# Tuning a minibinder against DivK

A phenylalanine stood out on a helix near the end of the target, the polar-differentiation response regulator DivK from Paraburkholderia. Across this ring and its neighbours lay the two helices of a 67-residue minibinder. Nobody measured binding here: all structures and outcomes were computed.

Target: MCGRILLADHDDDALTCLANLLEGMGYETASTRSRDELLQAARDFQPNVVIVDHAMPGMDRHGVTAVLRARNPGHTMLLIALTGWGRSSDGDALIAAGYDVHLVKPVGVDQLRFILSMIDA

Starting binder: SSEERRERIRRLLAQMLDLYEEIVAYLERAAASGDGDGDDPDDAAEIREYIERLERLRDMLKQLLRQ

This is the structural model for those sequences.
Amino acid sequence: MCGRILLADHDDDALTCLANLLEGMGYETASTRSRDELLQAARDFQPNVVIVDHAMPGMDRHGVTAVLRARNPGHTMLLIALTGWGRSSDGDALIAAGYDVHLVKPVGVDQLRFILSMIDA
Amino acid sequence: SSEERRERIRRLLAQMLDLYEEIVAYLERAAASGDGDGDDPDDAAEIREYIERLERLRDMLKQLLRQ
Repeated sequence: MCGRILLADHDDDALTCLANLLEGMGYETASTRSRDELLQAARDFQPNVVIVDHAMPGMDRHGVTAVLRARNPGHTMLLIALTGWGRSSDGDALIAAGYDVHLVKPVGVDQLRFILSMIDA
Repeated sequence: SSEERRERIRRLLAQMLDLYEEIVAYLERAAASGDGDGDDPDDAAEIREYIERLERLRDMLKQLLRQ
């Protein structure tokens, strides 16, 4: 019933804050701190949504979204990229990189709740 | 076709986010006017129209996510 959301960020405080927020909304979360950890956790946790801080090392390399999807065939994951200072110009590049949604930090609680509520059954 | 479905999903999400921002801007303007804005019949009709648009977009999105 509740969705599973996988988080990727190398900032511990950001992970804790976001995980607490999402769990308060009723979601189950898992937190990861590296590209390899993210790829492994996506297989193990089978999330409906993956939220990636794109400033995390290794996320600027090609193919992370393609690898996530290729390793989880038949499992639909919504891929959300967070950027701290990317502004609107980063949005086009992140869509070209295979993310479904781009959000600029600080992420509005209401904006995030809105997006998640629209994809929740 | 899988990539086309994802592109449609991305476009719907962008439209829904744009509509969400329009709603927030509307509510902020209504609150700034200081007139007990939630009780105004014209505001109620406008909000209802926004919600109907969001519901249509949500339904289209859910159809795509189920494919």

That phenylalanine was DivK's Phe114. Every mutation was made in the binder, and each mutant was compared with the template, the best design up to that point.

## 1. Arg10 to Val, Leu61 to Tyr, Lys62 to Glu

Arg10 formed a salt bridge with DivK's Asp100 and hydrogen bonds to its Gly98 and Tyr99 backbone. Leu61 and Lys62 grazed the target around Met118. With these mutations applied, predicted binding weakened. No reliable pose emerged. Losing Arg10's polar network was a plausible cause, though not isolated.

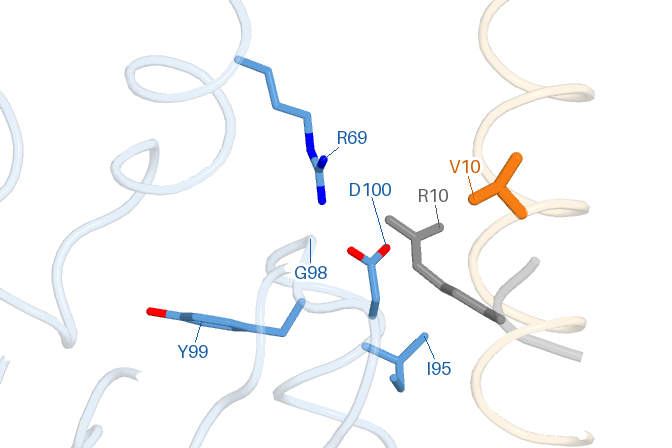
Arg10 (gray) to Val (orange), overlaid on the earlier pose, with DivK's Gly98, Tyr99 and Asp100 in blue. In every panel, a dashed line is a polar contact in that particular model; only those that persist from model to model count as bonds in the text.

## 2. Arg5 to Ile, Arg6 to Lys, Glu21 to Asp

Arg6 lay against DivK's Arg69, while Arg5 and Glu21 brushed its Thr76 and Gln111, respectively. The predicted direction for binding was downward. The binder's placement became uncertain, and the three effects could not be separated.

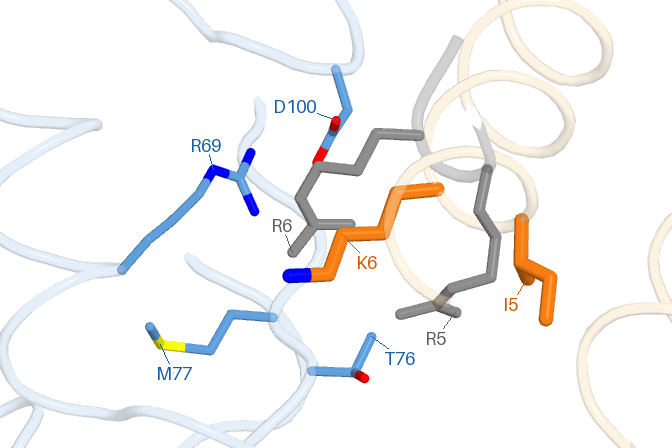
Arg6 to Lys and Arg5 to Ile beside DivK's Arg69 and Thr76.

## 3. Leu54 to Phe, Lys62 to Met

Leu54 rested on DivK's Phe114, and Lys62 skimmed the target's tail. In the prediction, this pair underperformed the template. It found no dependable pose, perhaps because a second ring crowded Phe114, although the methionine may have contributed.

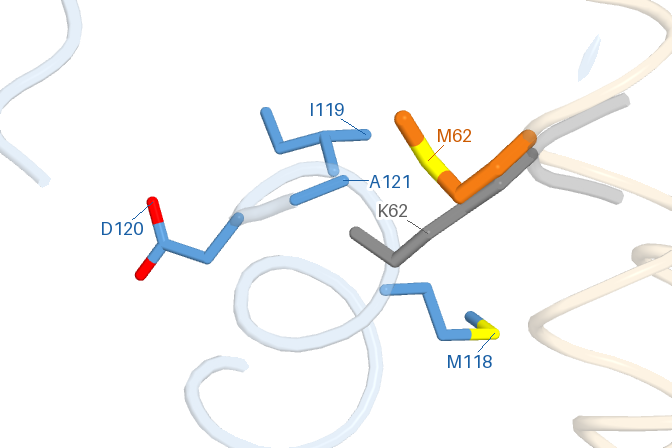
Lys62 to Met beside DivK's Met118 through Ala121.

## 4. Leu17 to Ile

Leu17 touched DivK's Phe114 and Ile115. Swapping in isoleucine left predicted binding about the same, so the template kept leucine. Ile17 held only the Ile115 contact, suggesting that this position could tolerate a differently branched hydrophobic side chain.

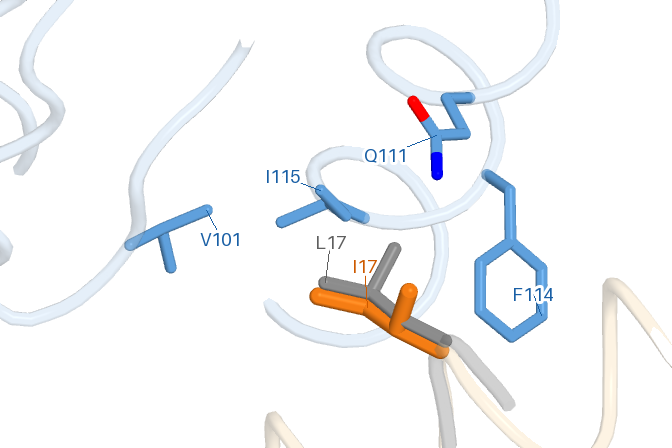
Leu17 to Ile near DivK's Phe114 and Ile115.

## 5. Arg6 to Lys

Arg6 leaned on DivK's Arg69 despite their shared positive charge. Swapped into the template, lysine impaired modelled binding. The pose was no longer well defined. Since the charge was preserved, shape may have mattered: arginine's flat guanidinium group can stack on another in a way lysine's amine cannot.

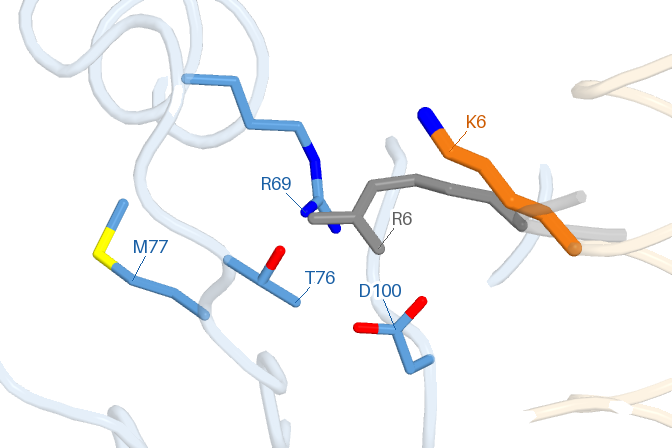
Arg6 to Lys beside DivK's Arg69.

## 6. Ile9 to Glu, Leu65 to Ser

Ile9 just reached DivK's Leu78, and Leu65 sat against its Ile119. This mutant behaved as a poorer binder in the prediction. It lacked a convincing pose, possibly because polar side chains suited those greasy partners badly.

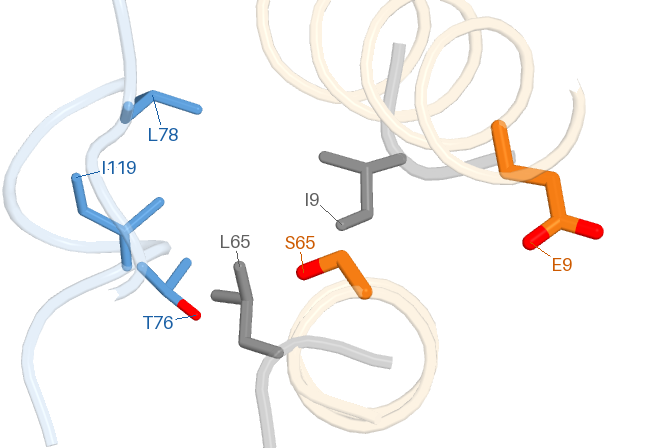
Leu65 to Ser and Ile9 to Glu, overlaid on the earlier pose, near DivK's Leu78 and Ile119.

## 7. Leu61 to Ile, Lys62 to Phe

Both original residues made glancing contact around DivK's Met118. Once they were replaced, binding was expected to weaken. The binder could not be placed reliably, and such light original contacts did not explain why.

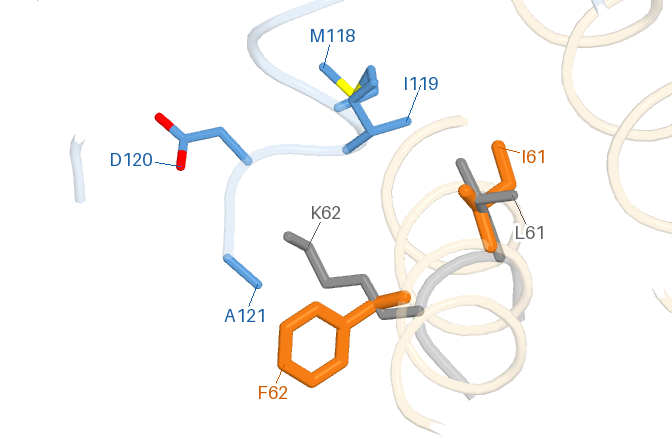
Lys62 to Phe and Leu61 to Ile near DivK's Met118 and Ile119.

## 8. Arg6 to Lys, Arg58 to Phe, Leu61 to Ile

Arg6 met DivK's Arg69, while Arg58 lay along its Met118, which Leu61 brushed. Computed binding moved downward. No clear pose remained. Lys6 had been harmful alone and might have sufficed here, leaving the other mutations hard to judge.

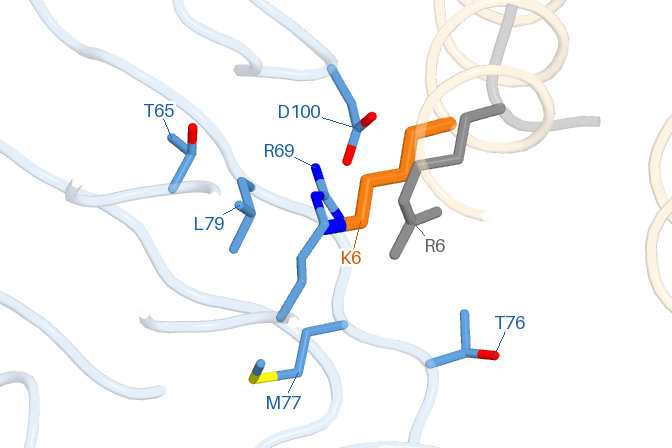
Arg6 to Lys, overlaid on the earlier pose, near DivK's Arg69 and Asp100.

## 9. Arg5 to Glu, Arg6 to Ala, Arg10 to Gln

These arginines faced DivK's Thr76, Arg69 and Asp100, respectively. The set fell short of the template in predicted binding, so the starting design stayed. The pose was uncertain. Neutral glutamine could not preserve the Asp100 salt bridge, one possible cost among several.

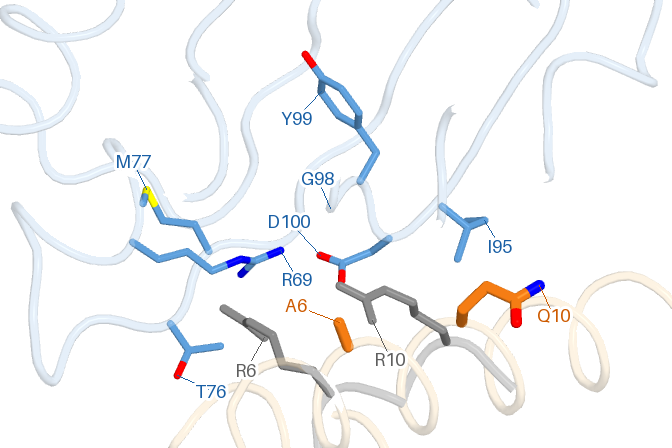
Arg10 to Gln and Arg6 to Ala near DivK's Arg69 and Asp100.

## 10. Tyr20 to Phe, Lys62 to Gln

Tyr20 lay against DivK's Gln111 and Phe114 and hydrogen-bonded to the Gln111 backbone. Lys62 hardly engaged the target's tail. Swapping in this pair gave a stronger predicted binder, which became the template.

Phe20 lost the hydrogen bond but kept both neighbours and added DivK's Asp110. Gln62 hydrogen-bonded to the target backbone at Met118 and Ile119 and touched Ala121. Either a better-seated ring or the amide's new bonds could have supplied the gain.

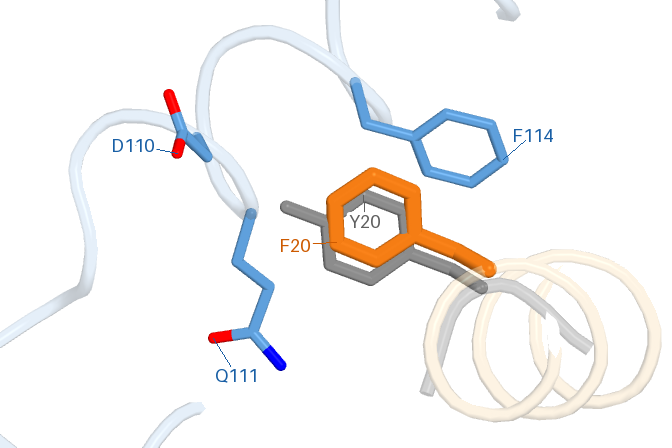
Tyr20 to Phe among DivK's Asp110, Gln111 and Phe114.

## 11. Leu13 to Arg, Glu21 to Arg

Leu13 rested on DivK's Val101, and Glu21 grazed its Gln111. Placed in the template, the arginines severely impaired predicted binding. No trustworthy pose resulted. Forcing a charge against hydrophobic Val101 seemed the likelier problem, but neither mutation was tested alone.

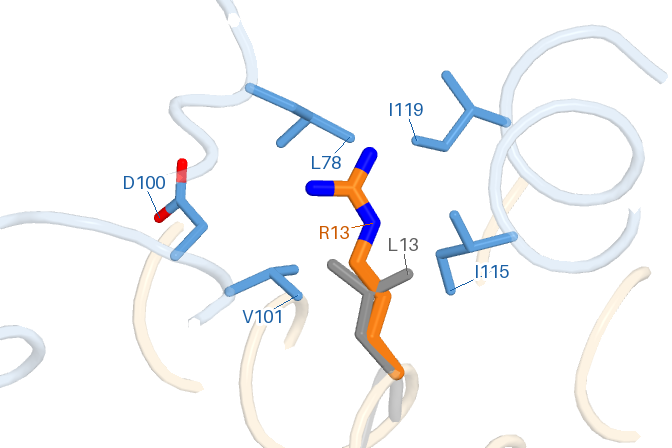
Leu13 to Arg, overlaid on the earlier pose, near DivK's Leu78 and Val101.

## 12. Leu54 to Ala

Leu54 pressed against DivK's Phe114. The alanine mutant behaved as a greatly improved binder in the model and became the template.

Ala54 still touched Phe114. Leu13 gained the target's Asp100 and Ile119, and Leu17 its Leu103, while Met16 lost Phe114 and Leu65 lost Ile119. A smaller side chain probably made room for the ring and let the helices settle differently.

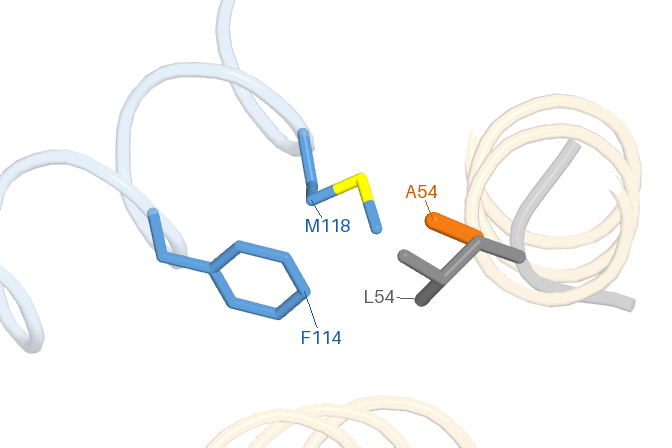
Leu54 to Ala beside DivK's Phe114 and Met118.

## 13. Arg5 to His, Leu13 to Ile

Arg5 now hydrogen-bonded to DivK's Thr76, and Leu13 touched its Asp100, Val101 and Ile119. With both mutations applied, computed binding weakened. His5 made no lasting contact, Ile13 met the target's Leu78 and Val101, and Arg10 lost its bond to DivK's Gly98. The missing hydrogen bonds may have driven the decline.

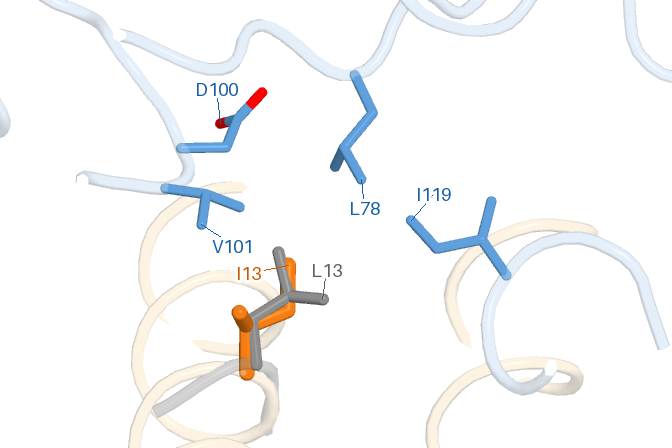
Leu13 to Ile among DivK's Leu78, Asp100, Val101 and Ile119.

## 14. Arg6 to Lys, Leu13 to Ala, Phe20 to Leu

Arg6 contacted DivK's Arg69, Leu13 the patch around its Val101, and Phe20 the helix bearing its Phe114. Predicted binding went sharply downward. The binder had no settled placement. Shrinking two hydrophobic side chains plausibly compounded the cost of Lys6.

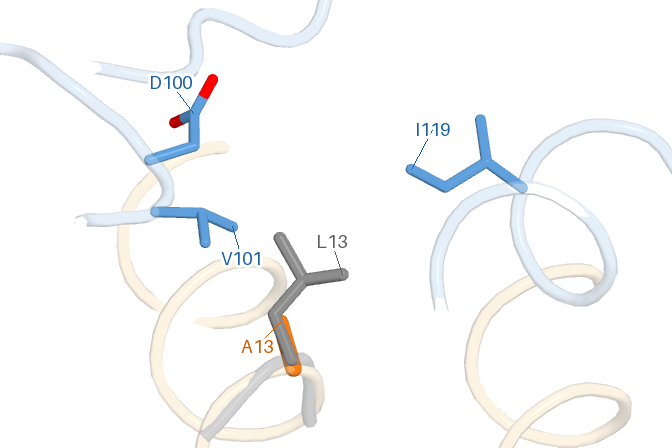
Leu13 to Ala, overlaid on the earlier pose, near DivK's Asp100, Val101 and Ile119.

## 15. Phe20 to Ile, Ala54 to Asn

Phe20 and Ala54 both touched DivK's Phe114. This pair underperformed the template by a wide margin in modelled binding. No credible pose appeared. Removing an aromatic partner, adding a larger polar neighbour, or both may have spoiled the fit around Phe114.

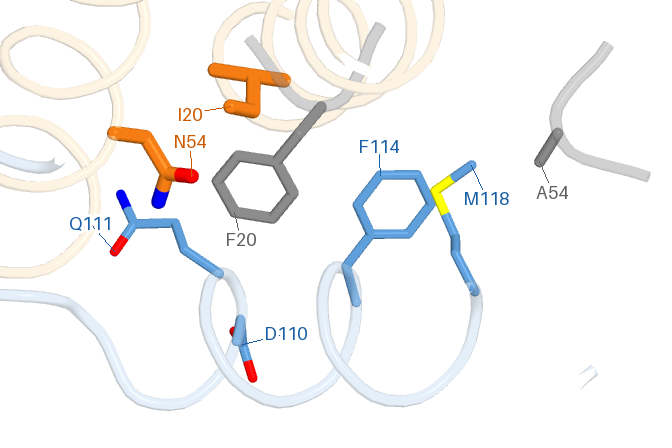
Phe20 to Ile and Ala54 to Asn around DivK's Phe114.

## 16. Met16 to Ala, Ile51 to Gln, Leu57 to Val

Met16 lay on DivK's Met118, whereas Ile51 and Leu57 had no consistent target contact. Swapping in all three produced a stronger predicted binder and a new template.

Ala16 and Val57 both touched Met118, and Gln51 stayed off the interface. Arg58 gained hydrogen bonds to the target backbone at Ser117 and Asp120. Leu65 regained DivK's Ile119 as Leu13 and Leu61 lost it. Less bulk around Met118 may have allowed the shift, though no single mutation could be credited.

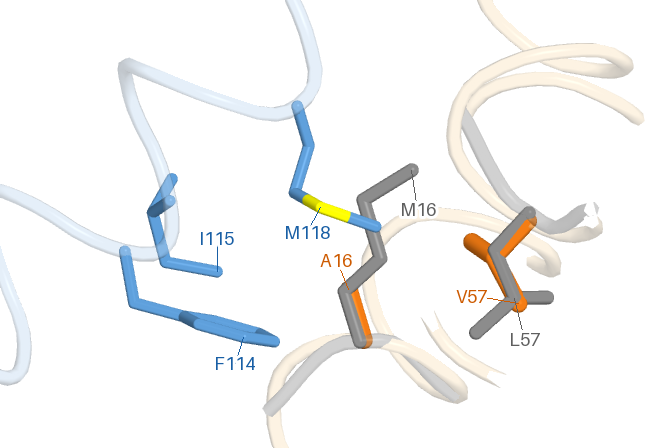
Met16 to Ala and Leu57 to Val near DivK's Phe114 and Met118.

## 17. Ala25 to Pro

Ala25 sat in the first helix without a steady target partner. The proline mutant behaved as a compromised binder in the prediction. Pro25 also lacked a partner, but DivK's Phe114 traded contact with the binder's Leu19 for Ala16 and Tyr50. Proline disrupts helical hydrogen bonding and probably disturbed the interface indirectly.

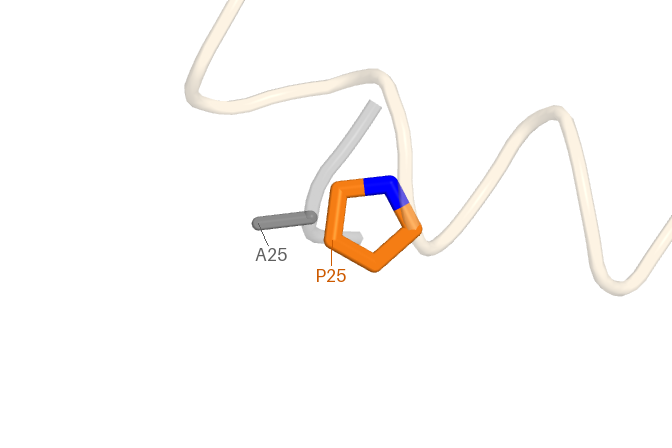
Ala25 to Pro, with no DivK residue close enough to draw.

## What DivK wants from a binder

The best design was mutant 16, predicted to bind far better than the start. It carried Met16 to Ala, Tyr20 to Phe, Ile51 to Gln, Leu54 to Ala, Leu57 to Val and Lys62 to Gln.

Final binder: SSEERRERIRRLLAQALDLFEEIVAYLERAAASGDGDGDDPDDAAEIREYQERAERVRDMLQQLLRQ

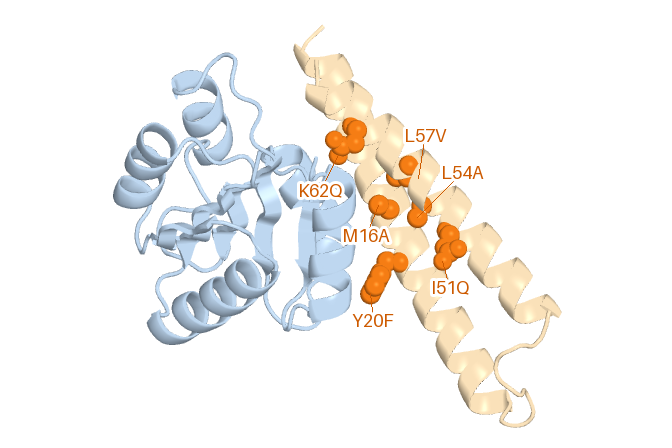
The final complex, with DivK pale blue, the binder pale orange and mutated side chains as orange spheres.

The predictions favored a hydrophobic centre with room for DivK's large side chains. Its Phe114 suited aromatic Phe20, Leu19 and especially small Ala54, the only improvement isolated by a single mutation. Its Met118 suited compact Ala16 and Val57. The binder's Leu13, Leu17 and Leu65 covered the remaining greasy surface, with isoleucine tolerated at 17.

At the edges, the models favored Arg5, Arg6 and Arg10 facing DivK's Thr76, Arg69 and Asp100, with Arg58 and Gln62 hydrogen-bonding to the backbone of its tail. They argued against lysine at binder position 6 and proline at 25. Less directly, combined mutations also argued against losing Arg10 or Phe20, adding bulk at 54, and putting charged or polar side chains against the hydrophobic patch.